# Reading a nanobody interface with queuine tRNA-ribosyltransferase

The target is queuine tRNA-ribosyltransferase from Cyanobacteriota: MFFYFSGLSEINDALMLKRASVNQVLVNPTKIHLSQGFLKVALDSNAYYHFRYGGTLDVIRYMEIAVSGNYAWISAPDVIGDPETTYQNWLTARRWLKQNFESSPVRMIPVWGWDTPKKFLNHYLQQSRIVGIGGLVMLMRQGKSKNLEERANLLRRGSANAYKILRQLKTLCQQYPQRFHIYGCNWTVALNHLRSLAYSTDSSLAWDGARYGLIIHTRNGKLIRTPAWELEFEGNREARCIACARNIRRFMAKR

The starting nanobody, numbered sequentially along its chain: QVQLQESGGGLVQPGGSLRLSCAASGSISNFRAMGWYRQDPGKGRELVALIQSSGKTLYAGSVKGRFTISRDNAKNTVYLEMSSLKPEDTAVYYCNANKNTEGGDIEFFWGQGTQVTVSS

In silico complex, binder last:
């Protein structure tokens, strides 16, 4: 499974990933400047920002930004919670590429919102080799706690709702093997299960070293989260994130 | 802030050649891409050619093999060499550029346009 590191917000994040020998990142248009020097860069439309904070996506402007850079692939400009507009944006972006170029200068993938009508998923599967599955981040959110040990345990176990969604997602990926990019897969249990089934994914998991004081590492062939104090890890926030990024990269490279 | 000024448009016979120039009021080294769009009356703007900061070039299918985009960073200028011109190439040609602002947003810059007319 191809893995893209996401969640870059400032230049030091890019430097930490480079220290971890990370080669592949996913950025949105406001973070393209952070992607310099990575071997493969994927472009996302920033749909989550618009969902959280408002505003509208200009499809043609997004496509103009996309052709201005060299990306391994780009997300079609999706609208979270609006599968009809998402489908029309996909068609508009495809028409723009066809009208302007004999062959597309970009690899664009459509995005299907989780738990939206399956007719759109079927359309995308007929129109593209790879289909993105979005809208999972909030549905697969882990539990919260002020106690670091309890929070780490909740993050390891997941929630009953997150396991239900993972089962459904795993079934879908088994039906269409190597056909999906899974957006925002920020759960190590999900990565362990989807690694052989999904085509690719992106994740901000590397930042859990700073966010939750965790080390992400491999134990018994599985990617797990362990509190840094349980491992007697001597490094600071930055060292924890570099270790997480390095360990995730190595885990994903094994297969 | 950054201003783009086109020049080199005019009237030319079918099969003729023109060279368009786009001079920037500041350094072009930090632009993500610069290029040319064209617009027929009553239609939207269409992409003609693009040159990325890496030097990679992209062309519309209708002009590929006939037009060549290039840039000169020392002169802060982008060129469009147009050859084998056809009547359907008649349009107003606009220079365009984009870059990241200090806040990370993408800013687009447009020239005022130069008329190219291909007619007998």
């Amino acid at each position: 499974m191809f893995f893209y590191f996401s969640g870059l917000s400032e230049i030091n994040d890019a430097l930490m990933l480079k220290r971890a020998s990370v080669n592949q990142v996913l950025v949105n248009p406001t973070k393209i400047h952070l992607s310099q020097g990575f071997l493969k860069v994927a472009l996302d439309s920033n749909a989550y920002y618009h969902f959280r904070y408002g505003g509208t996506l200009d499809v043609i402007r997004y496509m103009e930004i996309a052709v201005s850079g060299n990306y391994a692939w780009i997300s079609a400009p999706d609208v979270i919670g609006d599968p009809e507009t998402t489908y029309q944006n996909w068609l508009t972006a495809r028409r723009w590429l066809k009208q302007n170029f004999e062959s597309s200068p970009v690899r664009m993938i459509p995005v299907w919102g989780w738990d939206t009508p399956k007719k759109f998923l079927n359309h995308y599967l007929q129109q593209s080799r790879i289909v993105g599955i979005g809208g999972l981040v909030m549905l697969m959110r882990q539990g919260k706690s002020k106690n670091l040990e309890e929070r780490a345990n909740l993050l390891r176990r997941g929630s009953a709702n997150a396991y239900k969604i993972l089962r459904q997602l795993k079934t879908l990926c088994q039906q269409y093997p190597q056909r999906f990019h899974i957006y925002g897969c920020n759960w190590t249990v999900a990565l362990n299960h989807l690694r052989s089934l999904a085509y690719s994914t992106d994740s901000s998991l590397a930042w859990d070293g700073a966010r939750y004081g965790l080390i992400i590492h491999t134990r018994n062939g599985k990617l797990i989260r362990t509190p840094a104090w349980e491992l007697e890890f001597e490094g600071n926030r930055e060292a924890r994130c570099i270790a997480c990024a390095r360990n995730i990269r190595r885990f994903m490279a094994k297969r | 802030q950054v201003q783009l000024q086109e020049s080199g448009g005019g009237l030319v016979q079918p099969g003729g050649s023109l060279r368009l120039s786009c001079a920037a009021s500041g350094s072009i080294s930090n632009f993500r891409a610069m290029g040319w769009y064209r617009q027929d009356p009553g239609k939207g703007r269409e992409l003609v050619a693009l040159i990325q900061s890496s030097g990679k070039t992209l062309y519309a299918g209708s002009v590929k093999g006939r037009f060549t985009i290039s840039r000169d960073n020392a002169k802060n200028t982008v060129y469009l060499e147009m050859s084998s011109l056809k009547p359907e190439d008649t349009a107003v040609y606009y220079c365009n550029a984009n870059k990241n602002t200090e806040g990370g947003d993408i800013e687009f810059f447009w020239g005022q346009g130069t008329q190219v007319t291909v007619s007998s």

All structures and effects here are computed by comparing predicted interfaces, and none is measured.

## The CDR3 and CDR2 loops

The binder's Asn100 rests against target His33, while its Ile106 touches target Ile65 and makes a backbone hydrogen bond to target Arg61. What does N100L/I106P do?

Result: The pair is predicted to boost binding and is kept. Leu100 stays on His33, and Pro106 retains the old contacts while adding target Pro29. Extra nonpolar contact and a stiffer loop may help, though neither substitution is tested alone.

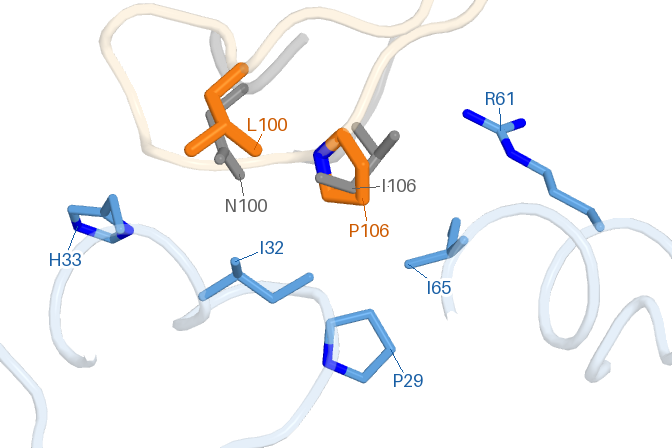
N100L/I106P near target Pro29, Ile32, His33, Arg61 and Ile65, with old side chains gray, new ones orange and target residues blue. Dashes in these pictures mark polar contacts in a single prediction; the text follows the consensus of the predictions, so the two can differ.

The binder's Thr57, in CDR2, has no steady contact with the target. Does T57K matter?

Result: This candidate scores above the best design so far and is carried forward. Lys57 makes no steady contact either. Binder Leu100 now also reaches target Ile32, but the contacts do not explain how.

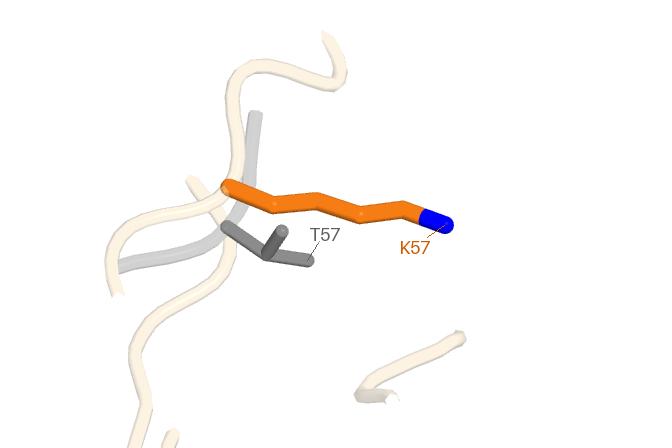
T57K, with no target residue near enough to draw.

The binder's Tyr59 grazes target Asn100 and Phe101, and its Asn98 lies against target Ser68. How does Y59L/N98D fare?

Result: It scores far below the best design so far, and the binder cannot be placed reliably. Burying a negative charge near Ser68 could be costly, but losing the tyrosine may matter too.

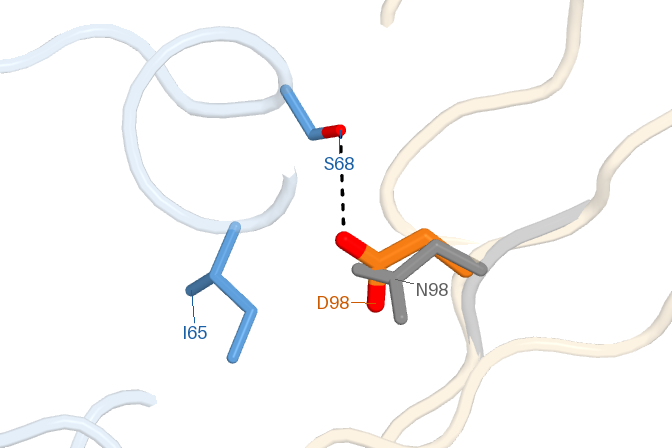
N98D near target Ile65 and Ser68.

Binder Leu100 covers target Ile32 and His33, and binder Pro106 meets target Pro29, Ile65 and Arg61. What follows from L100T/P106F?

Result: A large loss of binding is predicted, with no dependable pose. Threonine offers less nonpolar surface, and phenylalanine replaces a compact, rigid residue with a bulky one. Either could unsettle the loop.

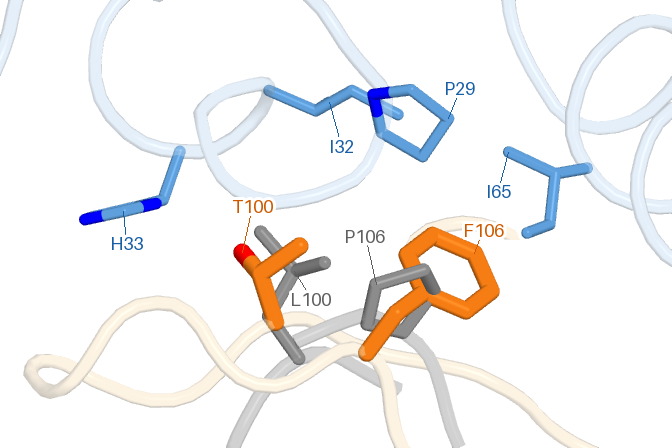
L100T/P106F near target Pro29, Ile32, His33 and Ile65.

Binder Gly103 and Gly104 both brush target Thr30 and His33, and Gly104 also skims target Pro29. What happens with G103D/G104L?

Result: The candidate scores about level and is not kept. Asp103 finds no steady partner. Leu104 settles against His33 while binder Leu100 loses target Ile32, so gain and loss may cancel.

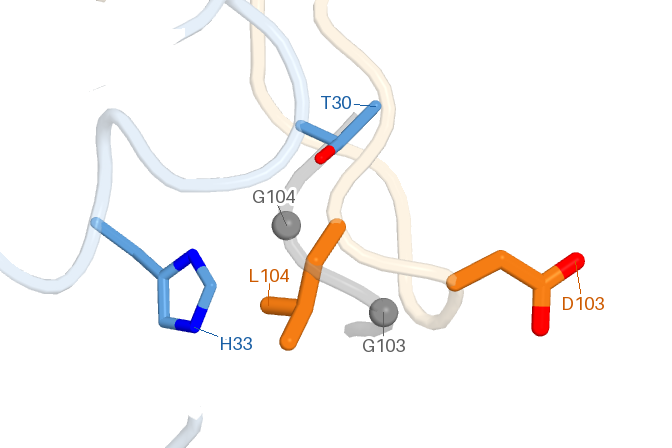
G103D/G104L near target Thr30 and His33.

## Around the target's Arg61–Ser68 helix

The binder's Lys56 lightly touches target Asn70 and Pro105, and its Phe108 lies across target Arg61, Glu64 and Ile65. What is the effect of K56V/F108L?

Result: These substitutions are predicted to diminish binding sharply. Val56 has no steady contact, Leu108 keeps only Glu64, and binder Tyr37 loses its hydrogen bond to that glutamate. Leucine probably covers too little of the helix, although K56V may contribute.

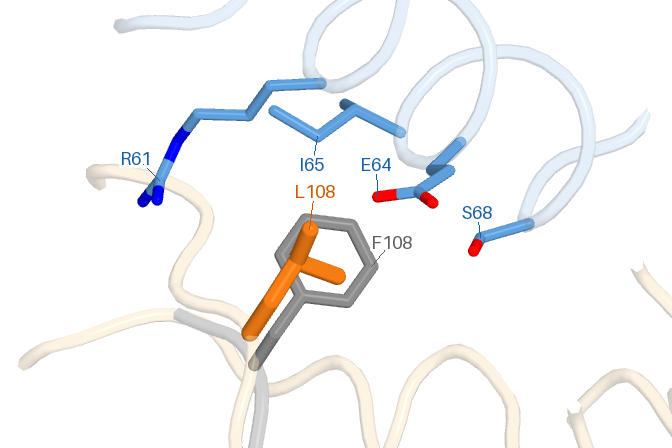
F108L near target Arg61, Glu64, Ile65 and Ser68.

Binder Leu50 sits against target Val67, while binder Gly104 skims target Pro29, Thr30 and His33. Where does L50T/G104D rank?

Result: It falls far below the best design so far, and its placement is uncertain. A small polar threonine may leave Val67 poorly covered, and the aspartate may suit its surroundings badly. The two effects cannot be separated.

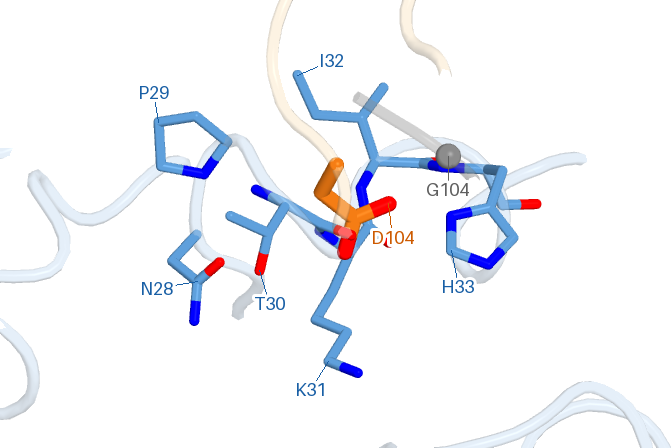
G104D, overlaid on the earlier design's pose, near target residues Asn28 through His33.

The binder's Glu107 only grazes target Arg61, and its neighbor Phe108 spans target Arg61, Glu64 and Ile65. What does E107W/F108R bring?

Result: Predicted binding drops steeply, and no reliable complex emerges. Swapping the ring for arginine while removing the glutamate plausibly sacrifices nonpolar contact and leaves unbalanced positive charge beside Arg61.

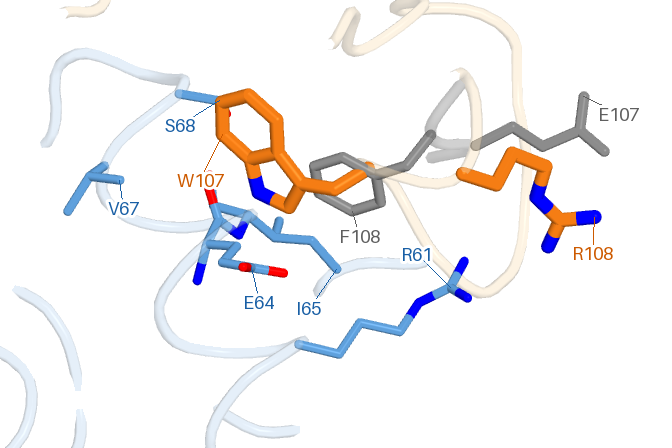
E107W/F108R, overlaid on the earlier design's pose, near target Arg61, Glu64, Ile65, Val67 and Ser68.

In CDR1, binder Arg32 touches target Ile32 and Ser68 and hydrogen-bonds to target Tyr71 and the Ile65 backbone. Binder Phe108 still covers the helix. How does R32D/F108Y compare?

Result: It scores below the best design so far, and the binder adopts a different pose. Asp32 forms a salt bridge with target Lys119, and Tyr108 contacts target Leu91. A short, charged aspartate probably fits the original site poorly, though the tyrosine's hydroxyl could also be responsible.

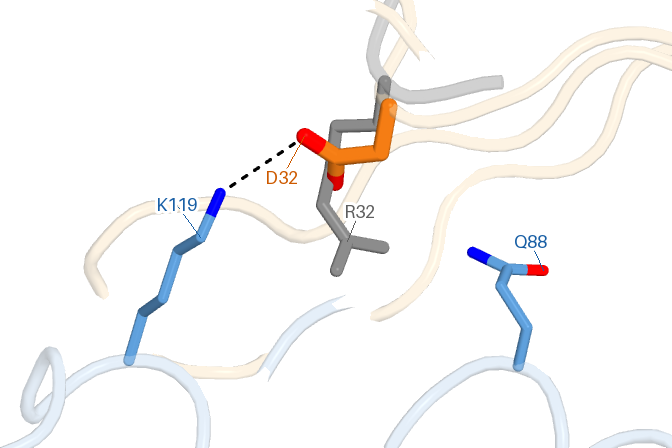
R32D near target Gln88 and Lys119, with the two binders superimposed.

Binder Arg32 has those same contacts, including its bonds to target Tyr71 and Ile65, and binder Gly104 skims target Pro29, Thr30 and His33. What about R32F/G104K?

Result: A large boost in binding is predicted, and this becomes the best design so far. Phe32 gives up the hydrogen bonds and lies against target Ile32, Ser68 and Gly69, while Lys104 only brushes Pro29 and Thr30. CDR3 contacts also change: Gly103 gains a backbone-to-backbone hydrogen bond with target Thr30, Glu102 meets target His33, and Asn98 bonds to target Ser68, though Pro106 loses its bond to target Arg61. The ring may suit this partly nonpolar patch, but the credit belongs to the pair.

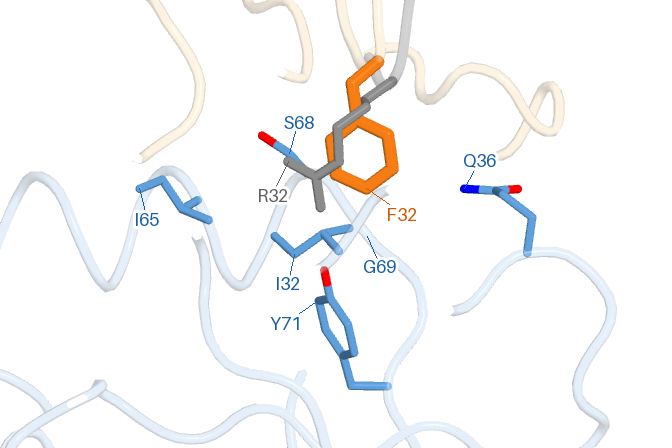
R32F near target Ile32, Gln36, Ile65, Ser68, Gly69 and Tyr71.

## The patches at target His33 and Val67

Binder Leu100 touches target Ile32 and His33, and binder Glu102 also leans on His33. What comes of L100I/E102K?

Result: The candidate is predicted to diminish binding. Both new residues keep the same partners, so the contacts give no clear explanation. Isoleucine's branching near the backbone or the charge reversal might be unfavorable.

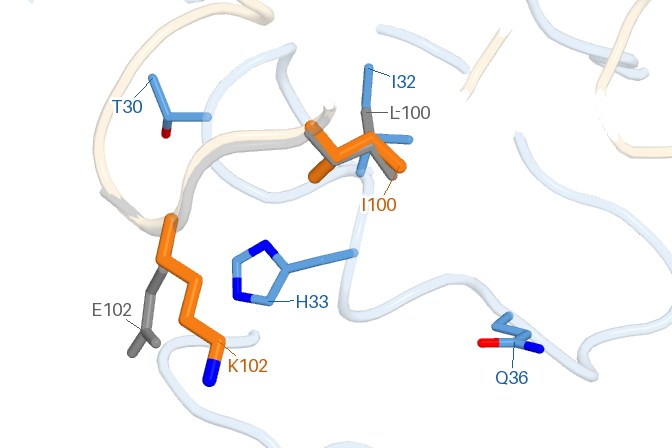
L100I/E102K near target Thr30, Ile32, His33 and Gln36.

The binder's Leu58 bridges target Val67 and Pro105, while its Asp105 grazes target Pro29, Thr30 and Ile65. How does L58W/D105M perform?

Result: It scores far below the best design so far. Trp58 keeps Pro105 but loses Val67. Met105 settles onto Pro29 and Thr30, and new hydrogen bonds appear elsewhere, including one from binder Lys56 to target Asn70. These evidently do not compensate, perhaps because the large ring fits poorly beside Val67.

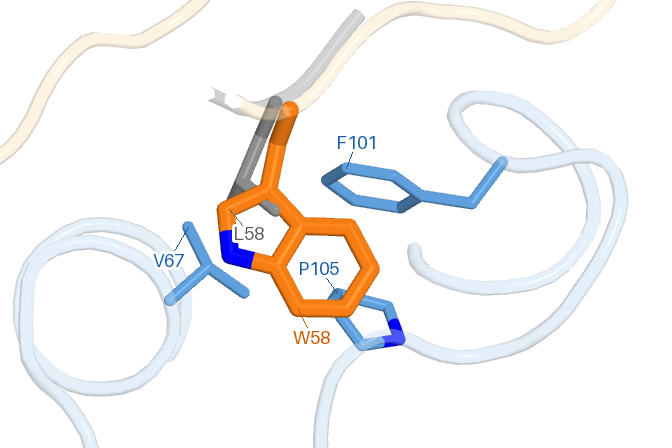
L58W near target Val67, Phe101 and Pro105.

Binder Glu102 rests on target His33. What does E102P do on its own?

Result: Predicted binding is essentially unchanged, and Glu102 stays. Proline also contacts His33, suggesting that this position does not need a negative charge.

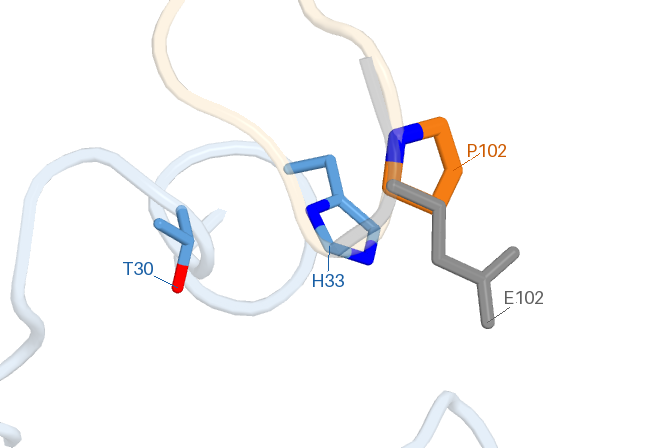
E102P near target Thr30 and His33.

Binder Leu100 covers target Ile32 and His33, and binder Gly103 bonds backbone to backbone with target Thr30. What is the outcome of L100Y/G103S?

Result: The pair is expected to diminish binding greatly. Tyr100 adds target Gln36, and Ser103 keeps the backbone bond while adding a hydrogen bond to target Lys31. Other hydrogen bonds form too, but binder Phe32 loses target Gly69 and binder Phe108 loses target Ile65. The larger tyrosine may push these rings out of position.

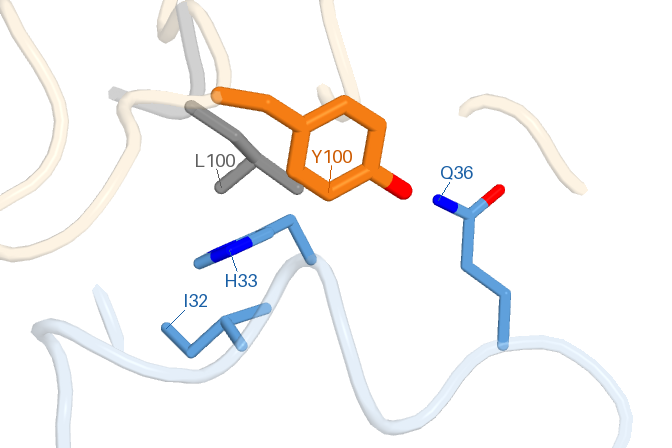
L100Y near target Ile32, His33 and Gln36.

The binder's Asn98 hydrogen-bonds to target Ser68, and its Thr101 makes faint contact with target Thr30. How does N98I/T101R turn out?

Result: It scores above the best design so far and is adopted. Ile98 gives up the hydrogen bond and only brushes target Glu64 and Ser68, while Arg101 grazes target Thr30 and His33. These light contacts do not account for the gain, but they suggest that the bond was dispensable.

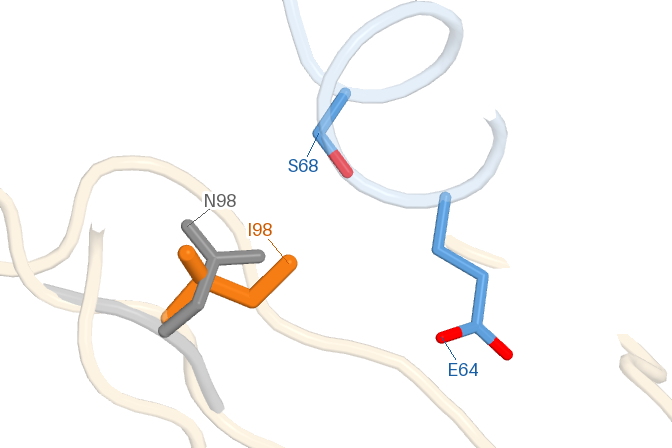
N98I near target Glu64 and Ser68.

Binder Glu102 touches target His33, and binder Gly103 holds its backbone bond to target Thr30. What does E102S/G103E change?

Result: The candidate ranks about even and is not retained. Glu103 preserves the bond and adds a salt bridge to target Lys31, while Ser102 only skims Thr30 and His33. The bridge may be worth little in water, or may just offset the reduced contact.

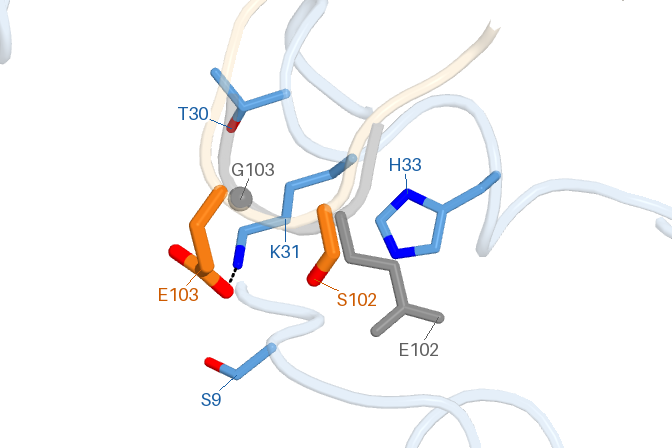
E102S/G103E near target Ser9, Thr30, Lys31 and His33.

Binder Leu58 contacts target Val67 and Pro105, and binder Leu100 contacts target Ile32 and His33. What results from L58F/L100I?

Result: Binding is predicted to diminish markedly. Ile100 keeps its partners, but Phe58, like tryptophan before it, loses Val67. That repeated loss suggests leucine fits better than a ring here, although isoleucine at 100 has also appeared only in lower-scoring candidates.

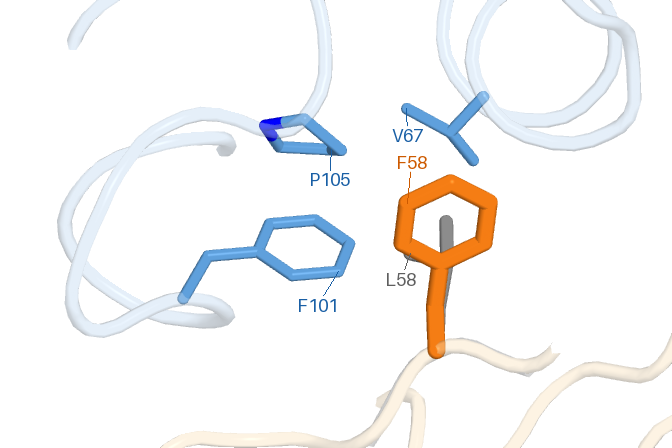
L58F near target Val67, Phe101 and Pro105.

## What this target wants from a binder

The best design overall carries R32F/T57K/N98I/N100L/T101R/G104K/I106P. It scores far above the starting nanobody, and its interface is predicted with confidence.

Its sequence is: QVQLQESGGGLVQPGGSLRLSCAASGSISNFFAMGWYRQDPGKGRELVALIQSSGKKLYAGSVKGRFTISRDNAKNTVYLEMSSLKPEDTAVYYCNAIKLREGKDPEFFWGQGTQVTVSS

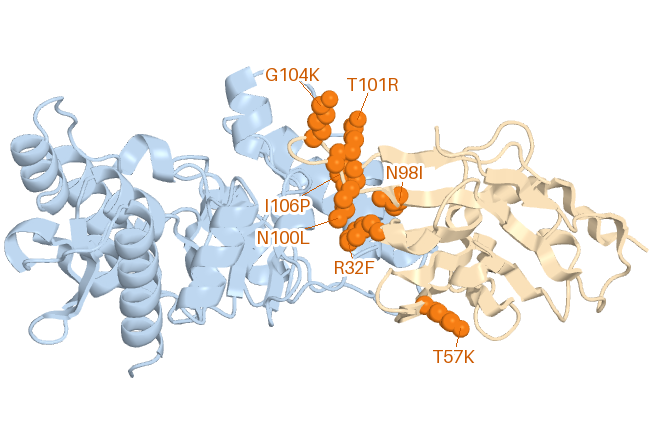
The final complex, with the target pale blue, the binder pale orange and side chains that differ from the start as orange spheres.

The predictions favor close, largely nonpolar coverage of the target's Pro29–His33 and Arg61–Gly69 stretches. Most substitutions came in pairs, so preferences at single positions are inferences. On the binder, phenylalanine suits position 32, against target Ile32, Ser68 and Gly69, and position 108, across target Arg61, Glu64 and Ile65. Leucine suits positions 50 and 58 at target Val67, and position 100 at target Ile32 and His33. A compact proline at 106 fits between target Pro29 and Ile65.

Polar contacts support this core in the model. Binder Tyr37 bonds to target Glu64, binder Gln52 to the backbone of target Val67 and Gly69, and binder Gly61 and Gly103 to the backbone of target Asn100 and Thr30, respectively. Binder Lys64 forms a salt bridge with target Glu102. Binder positions 102 and 103 tolerate some variety, and Lys57 helps without a steady contact.

The predictions argue against rings at binder positions 58, 100 and 106, smaller or polar replacements for the core leucines and Phe108, and aspartate at 32, 98 or 104. Extra hydrogen bonds are not favored when they come at the cost of the nonpolar fit.